# Designing a minibinder against an Ecp2 domain protein from Phaeosphaeria nodorum

This site on the Ecp2 effector protein domain-containing protein of Phaeosphaeria nodorum poses a mixed chemical problem. An exposed strand offers backbone hydrogen bonds, while its side chains run from acidic to hydrophobic, with tyrosines nearby.

Target sequence: MRLTTTAILLPLLSLLSPTQAKPGSCPNAKYPTKPQYIEGYTAFCDNYMPVTGYYNLHTDDTLIANSPLIQADGSTARWVFKISIWTSNSYSNLLVNKYVDKDVCLRHFGAMLDLGGMGRDWCTVDGMFVAGAKGNEDLVAFKGGKNSLQIREIGNTQVVFESYRMRV

Starting binder, 63 residues: MEKLIEIFELGGIKFKLFEFAVEDKNGKEKKGYSHYYFKDGREKRLIVPNATSKEDLLKFIKQ

The binder's fourth strand initially pairs with target residues Asp60 to Ile64. All structures and binding effects here are computed, and none is measured. Each round applies one or more swaps to the template, meaning the best design so far. Swapped residues always belong to the binder.

## 1. p.Glu23Leu

Glu23, on the second strand, has no steady contact with the target. With leucine there, predicted affinity is essentially unchanged, and the template stays. Leu23 rests against target Tyr54 while binder Val22 loses target Tyr55, so one contact may simply offset the other.

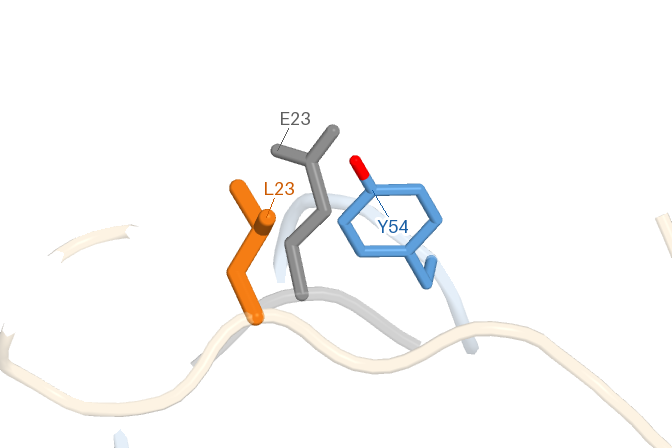
The p.Glu23Leu swap beside target Tyr54, with the old side chain gray, the new one orange and the target blue. Here and below, any dashes link polar atoms that lie close in one sampled model; only those that persist from model to model count as bonds in the text.

## 2. p.Asp56Glu

Asp56 sits in the helix, without a lasting target contact. The predicted effect is neutral, and the swap is not kept. Glu56 preserves the charge and also finds no partner, while binder Lys59 loses its contact with target Met166.

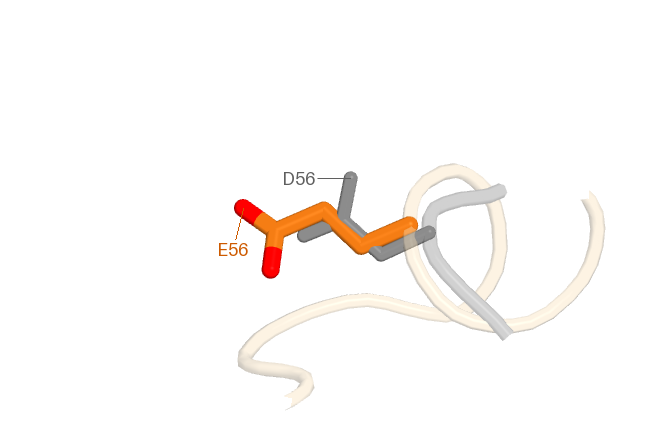
The p.Asp56Glu swap, with no target residue close enough to draw.

## 3. p.Phe20Ile/p.Glu23Leu/p.Leu46Ala

On the second strand, Phe20 lies against target Tyr55 and Glu23 has no partner. On the fourth, Leu46 covers target Thr62 and Ile64. The variant is predicted to bind more tightly and becomes the template.

Leu23 meets target Tyr54, but Ile20 makes no steady contact, Ala46 only grazes target Thr62, and binder Pro49 loses target Tyr55. These contacts do not explain the gain. Leu23 alone is neutral in round 1, and no single swap can take the credit.

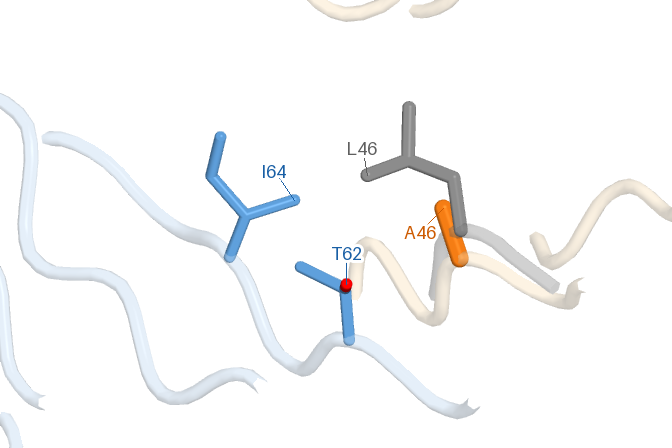
The p.Leu46Ala swap beside target Thr62 and Ile64.

## 4. p.Val48Ile

Val48, on the fourth strand, lightly brushes target Ile64. Predicted affinity falls, so valine stays. Ile48 makes no better contact, although binder Arg42 gains a hydrogen bond to target Ser92. The extra bulk may fit poorly beside the paired strands, but the contacts show no clear cause.

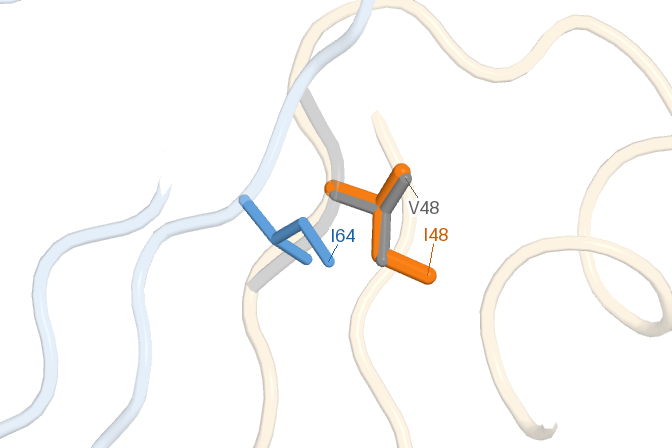
The p.Val48Ile swap beside target Ile64.

## 5. p.Gln63Tyr

The C-terminal Gln63 nestles among target Ile64, Val80, Tyr164, Met166 and Arg167. Its backbone hydrogen-bonds to target Lys82, Tyr164 and Arg167, and its side chain to the Arg167 backbone. The variant is predicted to bind far more weakly and is dropped. Tyr63 holds none of these contacts, which suggests that the large ring cannot fit where the slender amide does and dislodges the terminus.

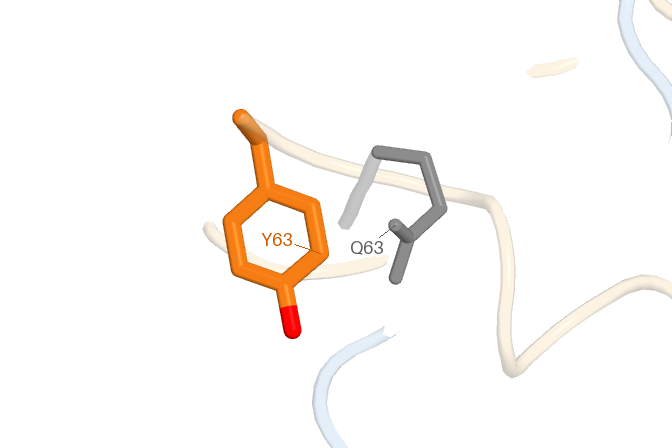
The p.Gln63Tyr swap, with the old binder laid onto the new pose and no target residue close enough to draw.

## 6. p.Ala21Glu/p.Asp56Glu/p.Phe60Leu

Ala21, on the second strand, grazes target Tyr54. In the helix, Asp56 has no partner and Phe60 lies across target Ile64, Ala65 and Asn66. The predicted effect is negative, and the template stands.

Glu21 still grazes Tyr54, and Glu56 skims target Asn66, Arg78 and Met166. Leu60 touches target Asn66 and Met166 but leaves Ile64 and Ala65. Binder Pro49 regains target Tyr55, while binder Gln63 loses its bonds to target Lys82 and Tyr164. Removing the ring is a plausible cause, though it is not isolated.

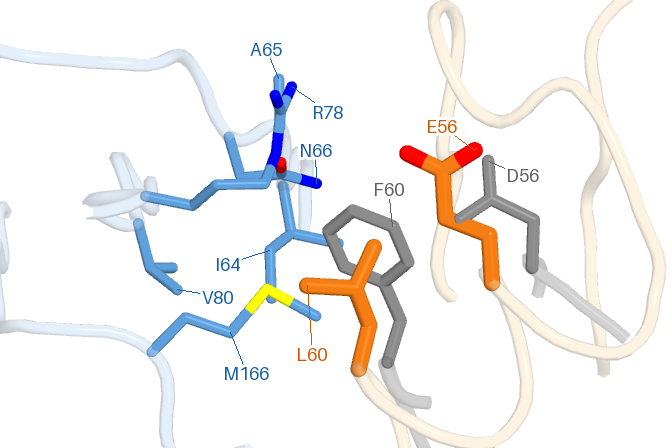
The p.Phe60Leu/p.Asp56Glu swaps with target Ile64, Ala65, Asn66, Arg78, Val80 and Met166.

## 7. p.Phe60His

Phe60, spanning target Ile64 to Asn66, now changes alone. The design is predicted to bind more weakly, so phenylalanine remains. His60 contacts target Ile64, Asn66 and Met166 and hydrogen-bonds to Asn66, but the binder's Gln63 backbone releases target Lys82, Tyr164 and Arg167. A smaller, more polar ring probably seats the helix end less well.

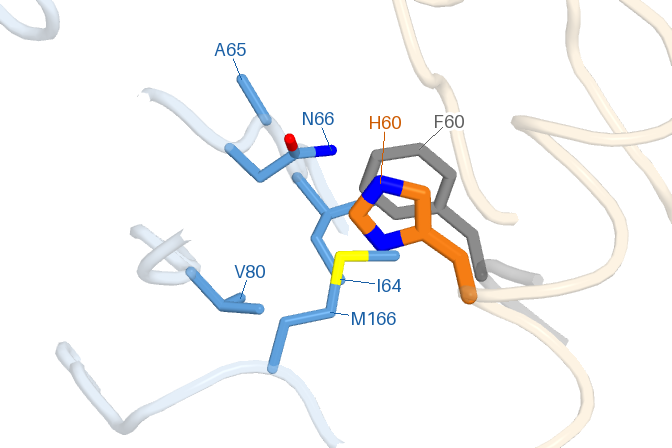
The p.Phe60His swap with target Ile64, Ala65, Asn66, Val80 and Met166.

## 8. p.Phe8Met/p.Phe18Tyr/p.Asp56Glu

Phe8 on the first strand, Phe18 on the second and Asp56 in the helix all lack steady target contacts. Predicted affinity rises, and all three swaps enter the template. The new residues do not engage the target either, so an effect on the binder's own fold is possible. Glu56 alone is neutral in round 2, and the other swaps are not separated.

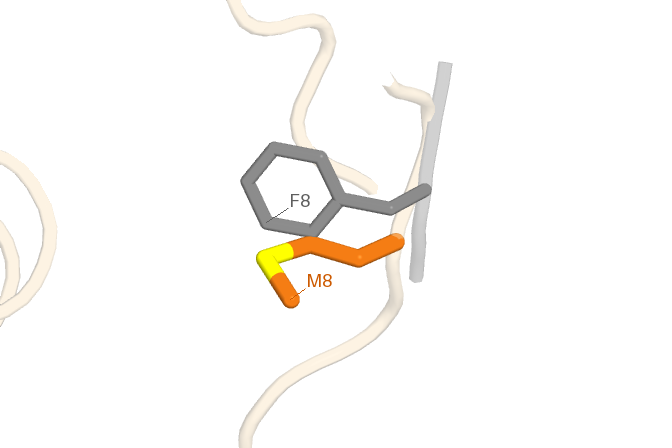
The p.Phe8Met swap, with no target residue near enough to show.

## 9. p.His35Tyr

His35, on the third strand, has no regular target partner. The tyrosine variant is predicted to bind more tightly and becomes the template. Tyr35 also stays off the target. Binder Asn50 gains a hydrogen bond to target Asn66, while binder Gln63 loses one to target Lys82. The benefit is probably indirect, perhaps through better support of the binder's sheet.

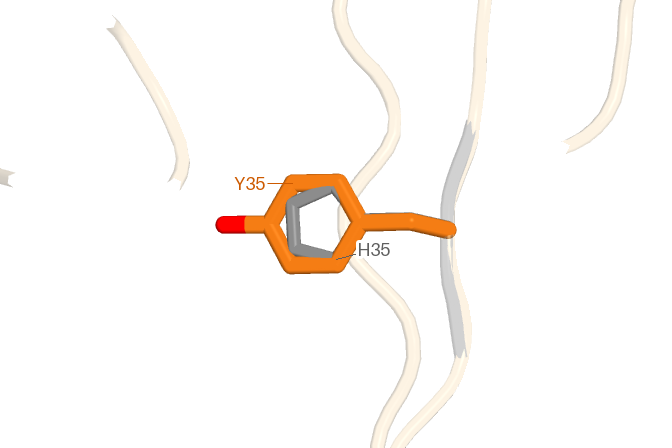
The p.His35Tyr swap, with no target residue in drawing range.

## 10. p.Ala21Ile

In this template, Ala21 rests on target Tyr54. Predicted affinity holds level, and alanine stays. Ile21 touches the same ring and nothing new, so the added hydrophobic bulk seems to go unused.

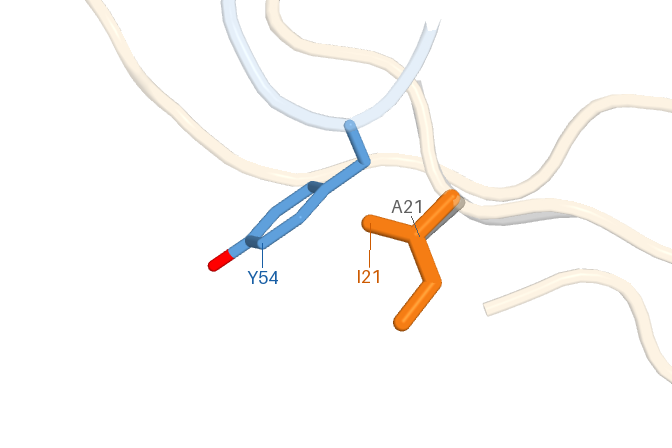
The p.Ala21Ile swap beside target Tyr54.

## 11. p.Asn50Gln

Asn50, in the loop after the fourth strand, lies against target Ala65 and hydrogen-bonds to both backbone and side chain of target Asn66. Lengthening it has a negative predicted effect, and the swap is dropped. Gln50 touches both residues and keeps the backbone bond, but loses the side-chain one. Binder Arg42 and Phe60 also release target Ser92 and Met166, respectively. The shorter amide likely fits this spacing better.

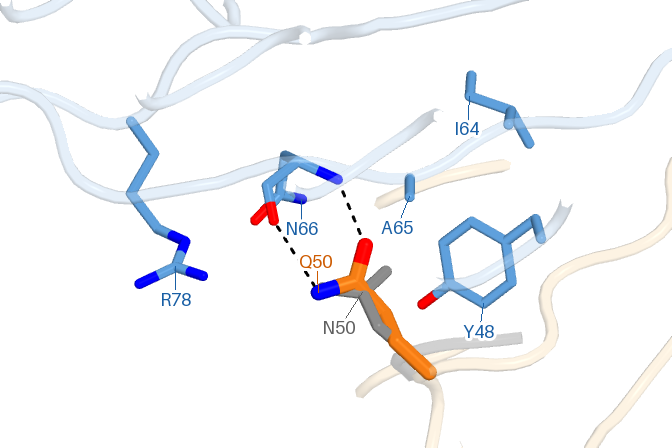
The p.Asn50Gln swap with target Tyr48, Ile64, Ala65, Asn66 and Arg78.

## 12. p.Ala21Tyr

Ala21, still against target Tyr54, becomes aromatic. The variant is predicted to bind about as tightly as the template, which is retained. Tyr21 keeps the Tyr54 contact, and binder Arg42 loses its bond to target Ser92. A ring apparently offers no advantage over a methyl group here.

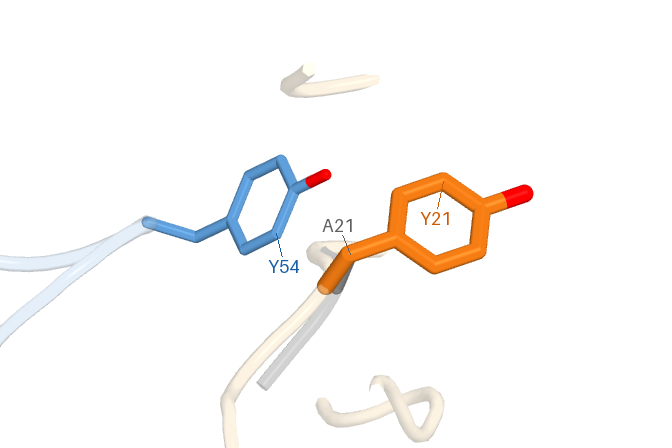
The p.Ala21Tyr swap beside target Tyr54.

## 13. p.Glu43Gln

Glu43, on the fourth strand, makes only glancing contact with target Asp60. Removing its charge leaves predicted affinity about the same, and the template is unchanged. Gln43 is equally peripheral, suggesting there is little repulsion to relieve. Binder Lys44 takes over from Arg42 in packing against target Asp60, and Arg42 loses target Ser92.

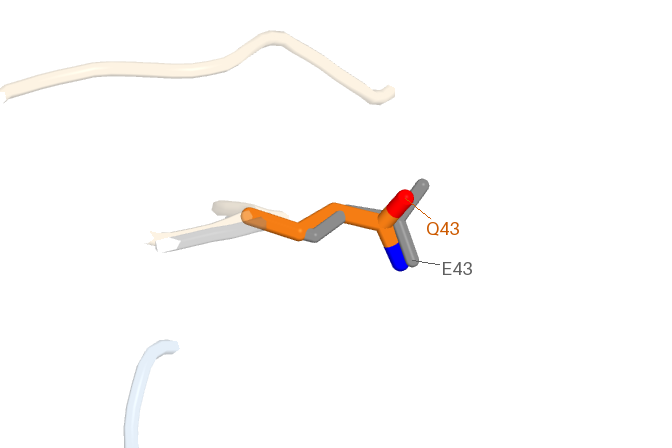
The p.Glu43Gln swap, with no target residue close enough to draw.

## 14. p.Glu29Pro/p.Asn50Thr/p.Phe60Leu

Glu29, on the third strand, leans on target Tyr54. Asn50 engages target Ala65 and Asn66, and Phe60 covers target Ile64 to Asn66 and Met166. Predicted affinity falls sharply, and none of the swaps is kept.

Pro29 and binder Leu23 both lose Tyr54. Thr50 preserves the hydrogen bonds and adds target Tyr48, while Leu60 retains only Ile64 and Met166. Binder Arg42 loses its hydrogen bonds to target Asn89 and Ser92. Proline may distort the strand and leucine may underfill its site, but their shares cannot be separated from threonine's.

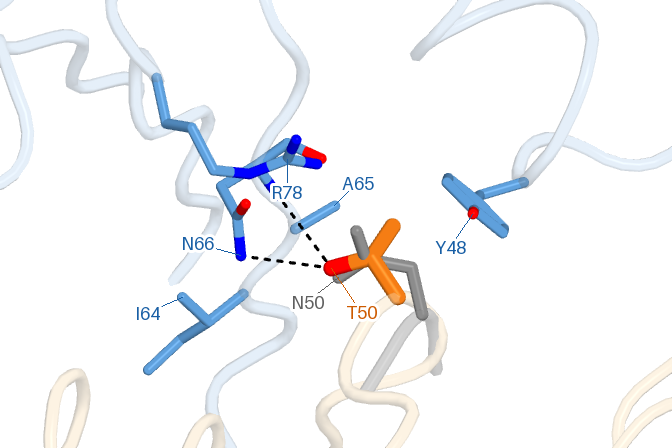
The p.Asn50Thr swap with target Tyr48, Ile64, Ala65, Asn66 and Arg78.

## 15. p.Lys30Asn/p.Lys59Arg/p.Phe60Trp

Lys30, on the third strand, skims target Tyr48. In the helix, Lys59 skims target Met166, and Phe60 covers that residue and target Ile64 to Asn66. The combination is predicted to bind more weakly and is set aside.

Asn30 and Arg59 make no steady contact. Trp60 keeps the phenylalanine's partners and adds target Val80, but binder Asn50 loses a bond to target Asn66, and binder Gln63 no longer rests on target Arg167. The larger ring may crowd its neighbors, though the other swaps could contribute.

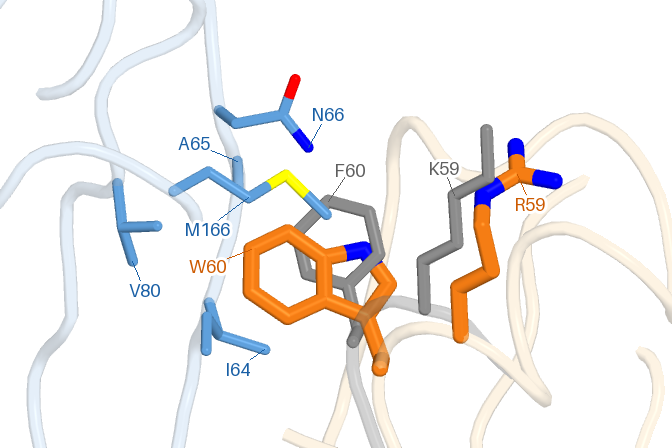
The p.Phe60Trp/p.Lys59Arg swaps with target Ile64, Ala65, Asn66, Val80 and Met166.

## 16. p.Ala21Glu

Ala21, on target Tyr54, takes a negative charge. The predicted effect is neutral, and alanine remains. Glu21 only brushes Tyr54, while binder Leu23 and Pro49 gain contacts with target Tyr55, and binder Val48 with target Ile64. The position appears tolerant, which points to Leu60 as the likelier liability in round 6.

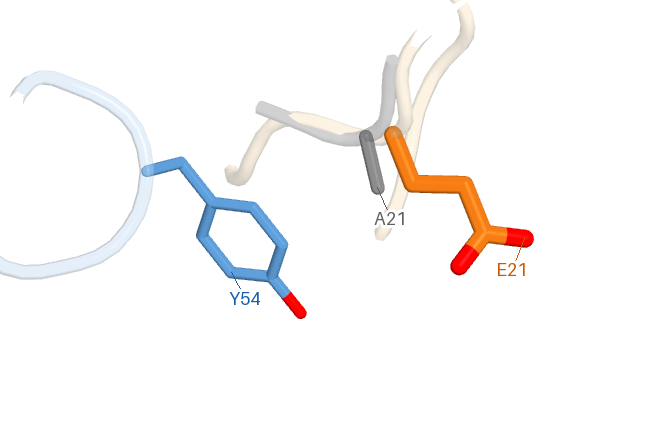
The p.Ala21Glu swap beside target Tyr54.

## The resulting design

The best design is the round 9 template, carrying p.Phe8Met/p.Phe18Tyr/p.Phe20Ile/p.Glu23Leu/p.His35Tyr/p.Leu46Ala/p.Asp56Glu. It is predicted to bind far more tightly than the start, with a confidently modelled interface.

Final sequence: MEKLIEIMELGGIKFKLYEIAVLDKNGKEKKGYSYYYFKDGREKRAIVPNATSKEELLKFIKQ

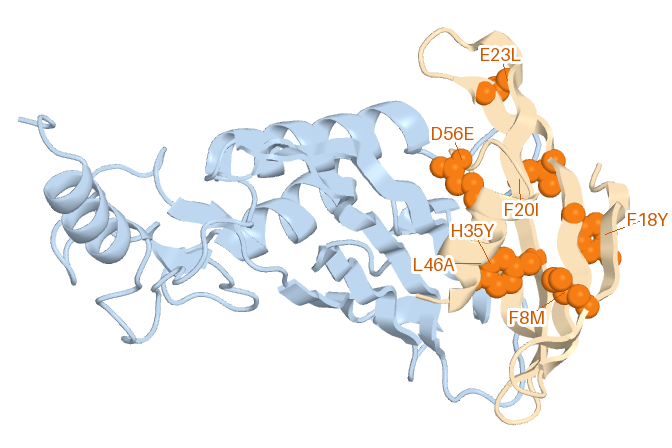
The whole final complex, with the target pale blue, the binder pale orange and side chains that differ from the start as orange spheres.

## What this target wants from a binder

The predictions favor an edge strand in which binder Arg45 and Ile47 pair with the backbone of target Asp60, Thr62 and Ile64. The binder's basic Arg42, Lys44 and Arg45 meet target Asp60 and Asp61, while its nonpolar Ile47 and Pro49 cover target Leu63 and nearby tyrosines. These positions are never swapped, so their roles rest on modelled contacts alone.

Among tested binder positions, the predictions favor valine at 48, a short amide at 50, a phenyl ring at 60 and a terminal glutamine at 63. Binder residues 21 to 23 and 29 cover target Tyr54 and Tyr55, with position 21 accepting varied side chains. Swaps away from the interface, notably Tyr35, can also raise predicted affinity. The predictions argue against extra bulk at 48, 50 or 63 and histidine at 60, and, from combined swaps only, against leucine or tryptophan at 60 and proline at 29.